# Nanobody variants against intestinal fatty acid-binding protein

Target, intestinal fatty acid-binding protein: MAFDGAWKIDRNENYDKFMEKMGINVVKRKLAAHDNLKLIITQEGNKFTVKESSTFRNIEIVFELGVTFNYSLADGTELTGNWNLEGNKLVGKFQRVDNGKELNTVREIIGDEMVQTYVYEGVEAKRIFKKN

Starting nanobody, numbered sequentially along the chain: QVQLQESGGGLVQAGGSLRLSCTTSGFTPGIQVYSWFRQAPGEEREFVGAIFPAIGITDYADSVKGRFTISRDNAKNTFYLQMNSLKTEDTAVYYCAKIRLLGSGGKFTEREYWGQGTQVTVSS

Structure prediction before any mutation:
Amino acid sequence: MAFDGAWKIDRNENYDKFMEKMGINVVKRKLAAHDNLKLIITQEGNKFTVKESSTFRNIEIVFELGVTFNYSLADGTELTGNWNLEGNKLVGKFQRVDNGKELNTVREIIGDEMVQTYVYEGVEAKRIFKKN
Amino acid sequence: QVQLQESGGGLVQAGGSLRLSCTTSGFTPGIQVYSWFRQAPGEEREFVGAIFPAIGITDYADSVKGRFTISRDNAKNTFYLQMNSLKTEDTAVYYCAKIRLLGSGGKFTEREYWGQGTQVTVSS
């Protein structure tokens, strides 16, 4: 499907400010900003399997569209929420367990890139991935 | 047991230079980050710069870019802060730190090891 494949981080936009708003310390922000994150995405019907590979960790995330699940960020922040397809966009609506604040995200295919936009507490960031 | 010891602090005139050293001992597994911080009286401790060996970069706070350089000598277990074109606002206690990140269970844990600090005073 449209999001299927192996994706490699190419560049970030405003990601440092986003991470700072999330409460991530400067050392972790610098490491994350320069990390070579890779995602392998497979969609089978409503089920997504996302394998994340980075300097920090290698994990596999399985979710179904519209089904609430729990997800831990690498720094230990716990999220609860779900993904849905809205047109050609994969829309994630999450809340932090520790404070209830919303973290909203969208994955979208634009040309040969997957653009993931994040919004937290009024701060917007993008992570742009290239296939292959 | 991990220990860090700074040296090289002192009094210097504005426009001058100083080189701080941080000698480290003890092994830590995982991702290592070698960093300098500073704290002026009445201020919060602020990031100065760090070497990130795992990703091959060195980065600095905007206030010191172009004037300060961090380097590392693995054979001596020592990393340095070369401070050039010093200004009176650089006056602070300088701390070296080794920050270790170790992955486990889909999360990583961070441990920080700090030196005791060395005073740098820049006179006008």

All structures and binding effects described here are predicted by computation rather than measured in a laboratory.

## Round 1

The binder mutations p.Ile31Val in CDR1 and p.Ile55Leu in CDR2 are together predicted to leave binding about the same. Leu55 keeps isoleucine's contacts with the target's helical Leu31 and His34 and adds Thr55, while the shorter Val31 only grazes that threonine. Binder Phe37 and Leu101 also pick up target Val27 and Phe56, respectively. Gains and losses may cancel. The starting design remains the reference, the best design so far, on which each round builds.

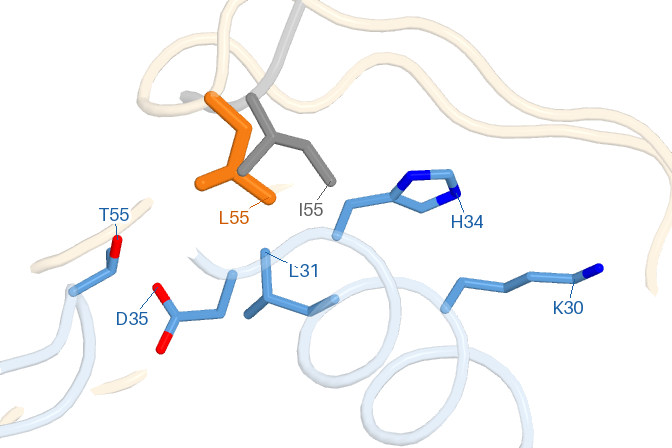
Binder p.Ile55Leu with target Lys30, Leu31, His34, Asp35 and Thr55, showing the old side chain in gray, the new in orange and target residues in blue. Here and below, any dashes link polar atoms that lie close in one sampled model; only those that persist from model to model count as bonds in the text.

## Round 2

Combining p.Ile31Val with p.Leu101Asp in CDR3 is predicted to impair binding severely. In the reference, Ile31 touches target Thr55, and Leu101 lies against target Lys28 and Leu31. The variant cannot be placed reliably, but burying a carboxylate beside a leucine is a plausible cost. Neither mutation is kept.

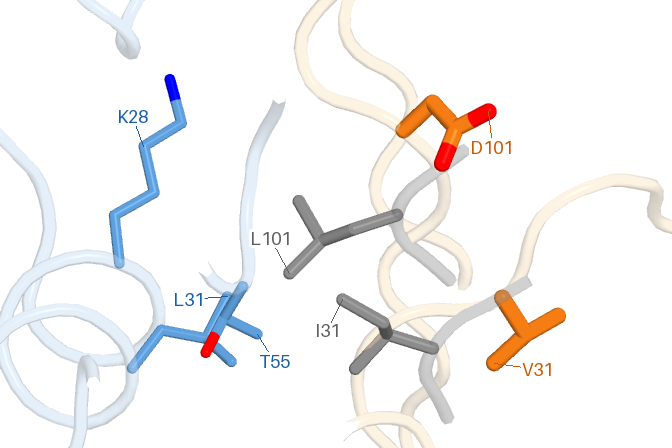
Binder p.Leu101Asp and p.Ile31Val with target Lys28, Leu31 and Thr55.

## Round 3

With p.Asp59Asn in CDR2 and p.Ile99Val in CDR3, the nanobody is predicted to bind worse, so the reference stands. Asp59 forms a salt bridge with target Lys30, and Ile99 rests on target Val27. The new contacts are uncertain, though asparagine lacks the charge for that bridge and valine has less reach. Either could matter.

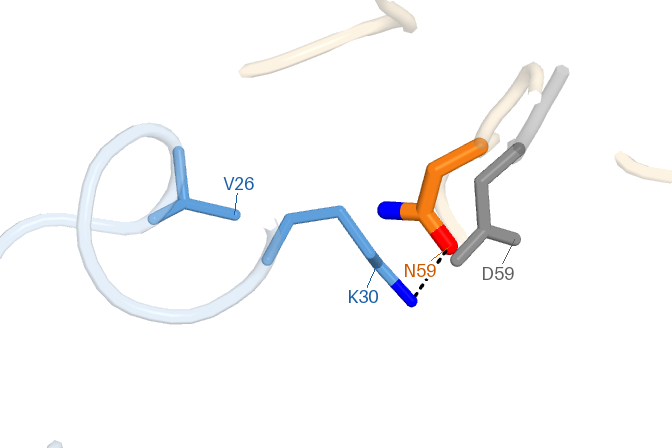
Binder p.Asp59Asn with target Val26 and Lys30.

## Round 4

The pair p.Val33Met in CDR1 and p.Lys107Thr in CDR3 is predicted to be harmful and is dropped. Val33 sits against target Val27, where methionine may be too long. Threonine cannot reproduce the salt bridge from Lys107 to target Glu78. Without a dependable model of this complex, both explanations are tentative.

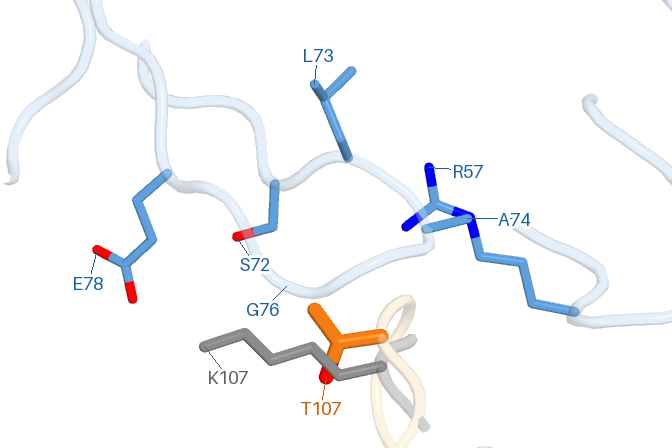
Binder p.Lys107Thr with target residues including Arg57, Ser72 and Glu78.

## Round 5

A variant carrying p.Phe52Ile in CDR2 and p.Phe108Thr in CDR3 is far less likely to bind, by the model. In the reference, Phe52 covers target Val27, Lys30 and Leu31. Phe108 meets the target's loop residues Phe56 and Ala74, sharing a backbone hydrogen bond with the latter. The variant's placement is unresolved, but removing both rings probably sacrifices much nonpolar packing. The reference is unchanged.

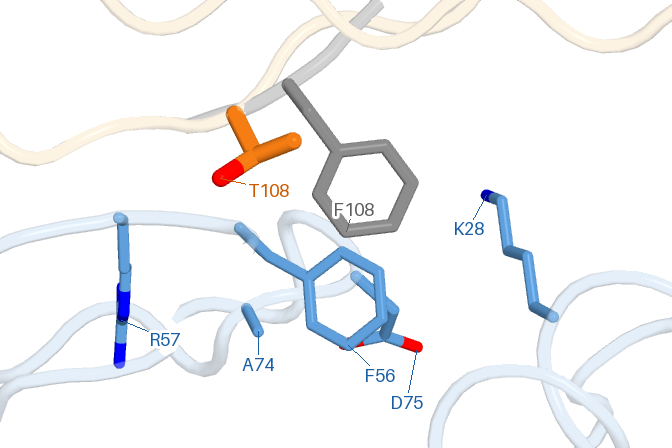
Binder p.Phe108Thr with target Lys28, Phe56, Arg57, Ala74 and Asp75.

## Round 6

Together, the CDR2 mutations p.Phe52Glu and p.Asp59Thr are predicted to impair binding greatly, and both are discarded. No trustworthy binding geometry emerges. Glutamate would put a charge where the ring meets target Val27 and Leu31, and threonine would give up the salt bridge to target Lys30.

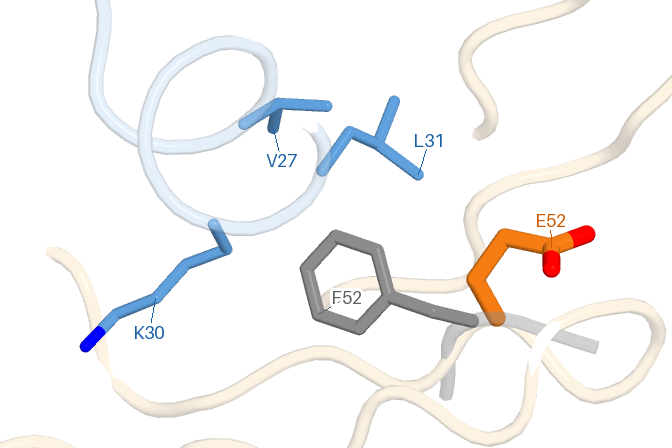
Binder p.Phe52Glu, laid onto the earlier design's pose, with target Val27, Lys30 and Leu31.

## Round 7

With p.Ile55Leu and p.Ile57Val, both in CDR2, the nanobody is predicted to bind far better. Leu55 adds target Thr55 to the existing contacts with Leu31 and His34. Val57 stays against target His34, and binder Asp59 gains a hydrogen bond to that histidine. The smaller valine may give these side chains room to settle. Leu55 brings no net gain in round 1, but its partner differs there, so neither mutation can take sole credit. This variant becomes the reference.

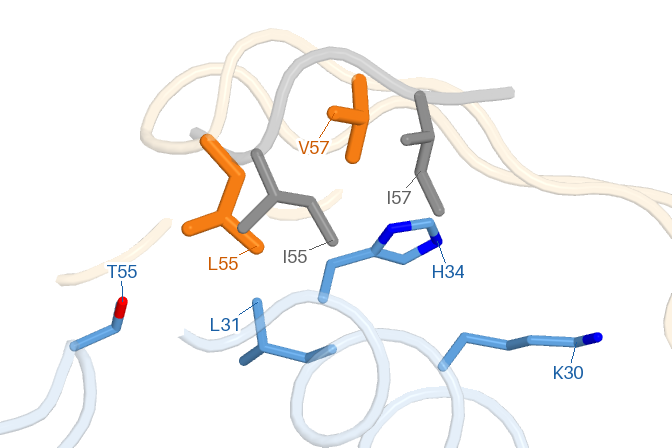
Binder p.Ile55Leu and p.Ile57Val with target Lys30, Leu31, His34 and Thr55.

## Round 8

Pairing p.Phe52Ile with p.Gly106Asp in CDR3 is predicted to be very harmful. In the reference, Phe52 lies on target Lys30 and Leu31, and the Gly106 backbone hydrogen-bonds to target Arg57. Aspartate might seem suited to an arginine, but it could restrict a loop shape that glycine allows, and losing the ring may be damaging enough alone. The new contacts cannot be assigned, and the reference stays.

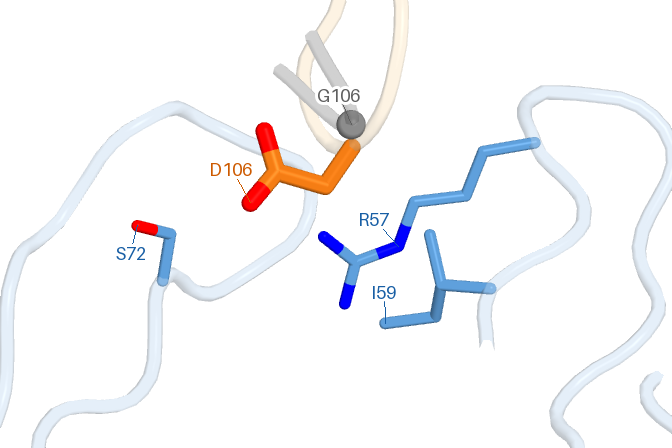
Binder p.Gly106Asp with target Arg57, Ile59 and Ser72.

## Round 9

The CDR3 mutations p.Leu101Phe and p.Gly103Tyr are predicted to improve binding. Leu101 only brushes target Lys28, Leu31 and Phe56, whereas Phe101 settles against target Val27, Lys28 and Leu31. Gly103 has no lasting contact, but Tyr103 reaches the target's strand residues Arg57 and Ile59.

The added aromatic packing appears to outweigh several losses: binder Gly106 gives up its hydrogen bond to target Arg57, and binder Lys107 leaves target Ser72 and Glu78. Both mutations enter the reference.

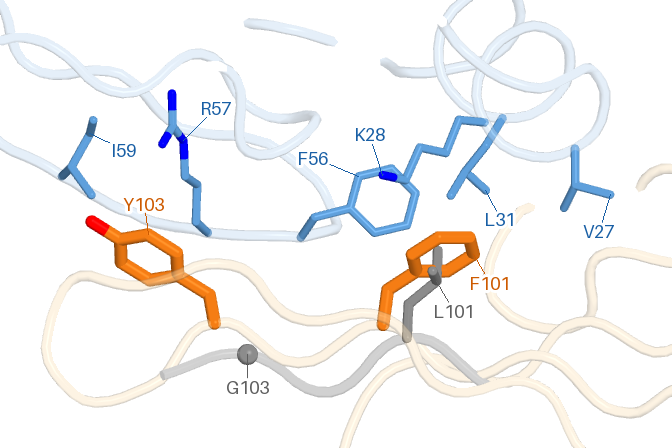
Binder p.Leu101Phe and p.Gly103Tyr with target Val27, Lys28, Leu31, Phe56, Arg57 and Ile59.

## Round 10

Introducing p.Ile31Val and p.Ile99Tyr makes the nanobody more likely to bind, by the model. Val31 keeps target Thr55 but releases Phe56, while Tyr99 rests on target Val27 as isoleucine does. Elsewhere, binder Phe101 gains target Phe56, and binder Phe108 replaces Glu110 in packing against target Lys28. The benefit may come from a small rearrangement of CDR3, although the two mutations are not separated. Both are carried forward in the new reference.

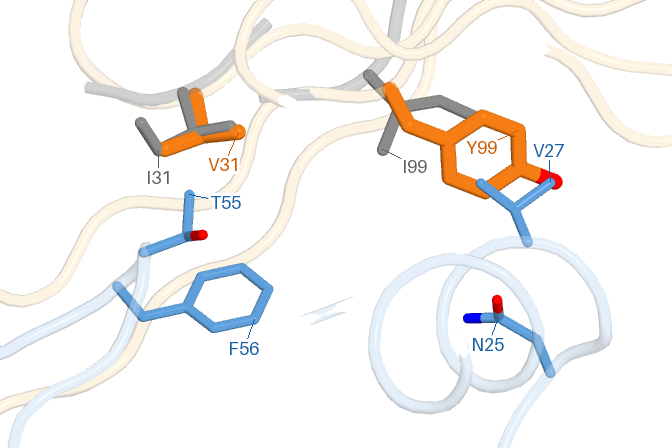
Binder p.Ile31Val and p.Ile99Tyr with target Asn25, Val27, Thr55 and Phe56.

## Round 11

The variant with p.Val31Gln in CDR1 and p.Thr58Asn in CDR2 is predicted to bind worse and is set aside. Gln31 loses valine's contact with target Thr55, and position 58 makes no stable contact in either form. Binder Phe101 leaves target Val27 and Lys28 and gains Thr55. Binder Phe47 also loses Val27, while Tyr99 gains Lys28. A flexible polar residue at 31 may support this packing less well than valine.

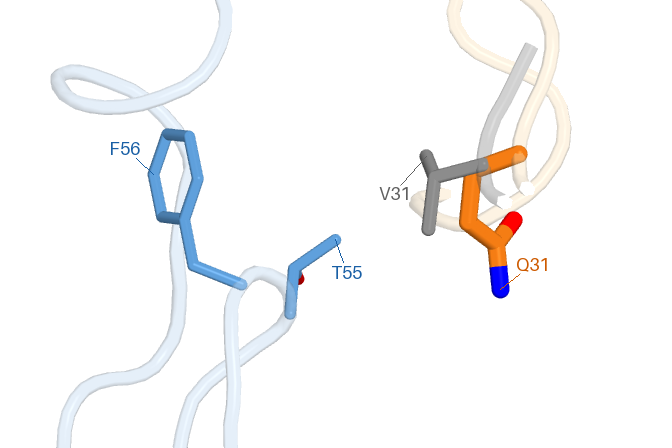
Binder p.Val31Gln with target Thr55 and Phe56.

## Round 12

Adding a hydroxyl to each of two rings, through p.Phe52Tyr and p.Phe101Tyr, is predicted to impair binding sharply. Tyr52 retains target Lys30 and Leu31, and Tyr101 retains target Lys28, Leu31 and Phe56 but loses Val27. Binder Asp59 no longer hydrogen-bonds to target His34, and binder Phe108 leaves target Ala74. These changes hardly explain so large a drop, and burying the hydroxyls may be an additional cost. The reference keeps both phenylalanines.

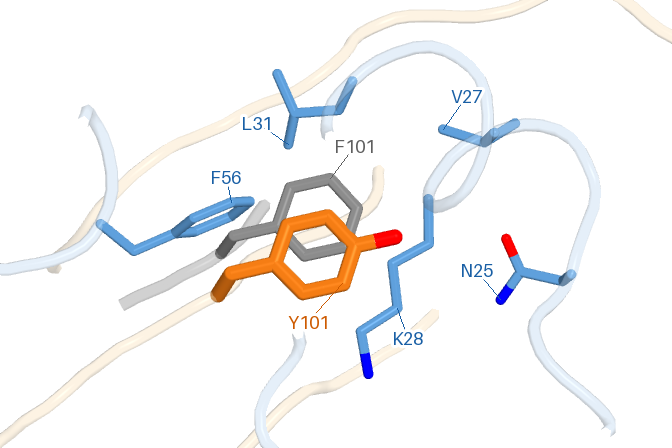
Binder p.Phe101Tyr with target Asn25, Val27, Lys28, Leu31 and Phe56.

## Round 13

In CDR3, p.Phe101Trp with p.Phe108Val is predicted to be harmful. Trp101 keeps target Phe56 and gains Ala74, but abandons the helical Val27, Lys28 and Leu31. Val108 holds only target Asp75 and Gly76, losing Lys28, Phe56 and Ala74. The larger ring seems to shift toward the space vacated at 108, at the expense of the helix. Neither mutation is retained.

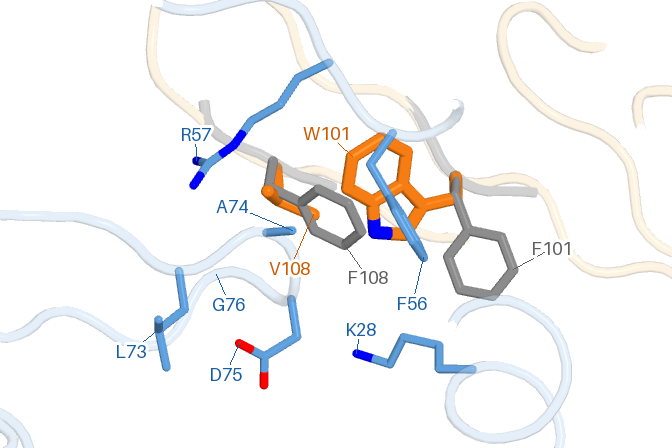
Binder p.Phe108Val and p.Phe101Trp with target residues including Lys28, Phe56, Ala74, Asp75 and Gly76.

## Round 14

With p.Leu55Phe and p.Phe101Gly, the nanobody is predicted to bind much worse. Phe55 extends beyond target Leu31 and His34 to Asp35 and Thr55, but Gly101 keeps none of the former ring's contacts. Binder Val31 and Val33 gain target Leu31, and Tyr99 gains target Lys28. Meanwhile, binder Phe47 loses target Val27, and Phe108 loses target Lys28 and Phe56. The new contacts apparently cannot make up for the gap at 101. The reference stands.

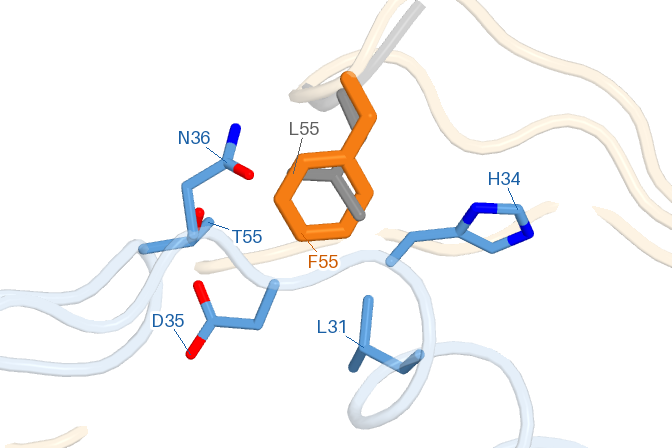
Binder p.Leu55Phe with target Leu31, His34, Asp35, Asn36 and Thr55.

## Round 15

The CDR3 pair p.Tyr99Phe and p.Lys107Arg is predicted to be harmless, with no clear benefit. Either ring at 99 lies against target Val27, suggesting that the hydroxyl contributes little. Neither lysine nor arginine at 107 engages the target consistently. The reference is not replaced.

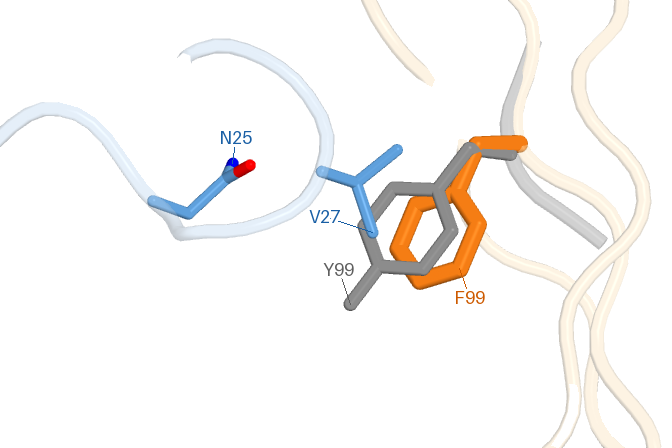
Binder p.Tyr99Phe with target Asn25 and Val27.

## Final design and what the predictions favor

The best design is the round 10 variant, which carries p.Ile31Val, p.Ile55Leu, p.Ile57Val, p.Ile99Tyr, p.Leu101Phe and p.Gly103Tyr. It is predicted to bind far better than the start, and its interface is modelled with confidence.

Final sequence: QVQLQESGGGLVQAGGSLRLSCTTSGFTPGVQVYSWFRQAPGEEREFVGAIFPALGVTDYADSVKGRFTISRDNAKNTFYLQMNSLKTEDTAVYYCAKYRFLYSGGKFTEREYWGQGTQVTVSS

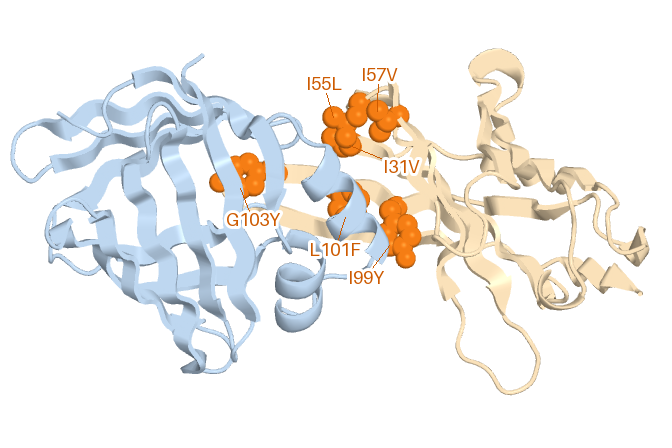
The whole final complex, with the target pale blue, the binder pale orange and side chains that differ from the start as orange spheres.

The predictions favor a nonpolar, largely aromatic surface over the target's helical Val26, Val27 and Leu31 and the neighboring Lys28 and Lys30. Binder Val33, framework Phe37 and Phe47, Phe52, Phe101 and either tyrosine or phenylalanine at 99 supply it. Binder Leu55 and Val57 suit target His34, and Val31 suits target Thr55. Binder Phe108 covers the target loops around Phe56 and Ala74, while Tyr103 extends onto target Arg57 and Ile59.

Acidic side chains complement the lysines. Binder Asp59 pairs with target Lys30 and hydrogen-bonds to His34. Binder Glu110, never varied here, pairs with target Lys28 and hydrogen-bonds to Asn25.

Because the mutations come in pairs, advice on single positions is inferred. On the binder, the predictions favor keeping phenylalanine at 52, 101 and 108, and avoiding small or polar replacements there, including tyrosine at 52 and 101. They also lean against tryptophan at 101, a neutral residue at 59, glutamine at 31, methionine at 33 and aspartate at 106.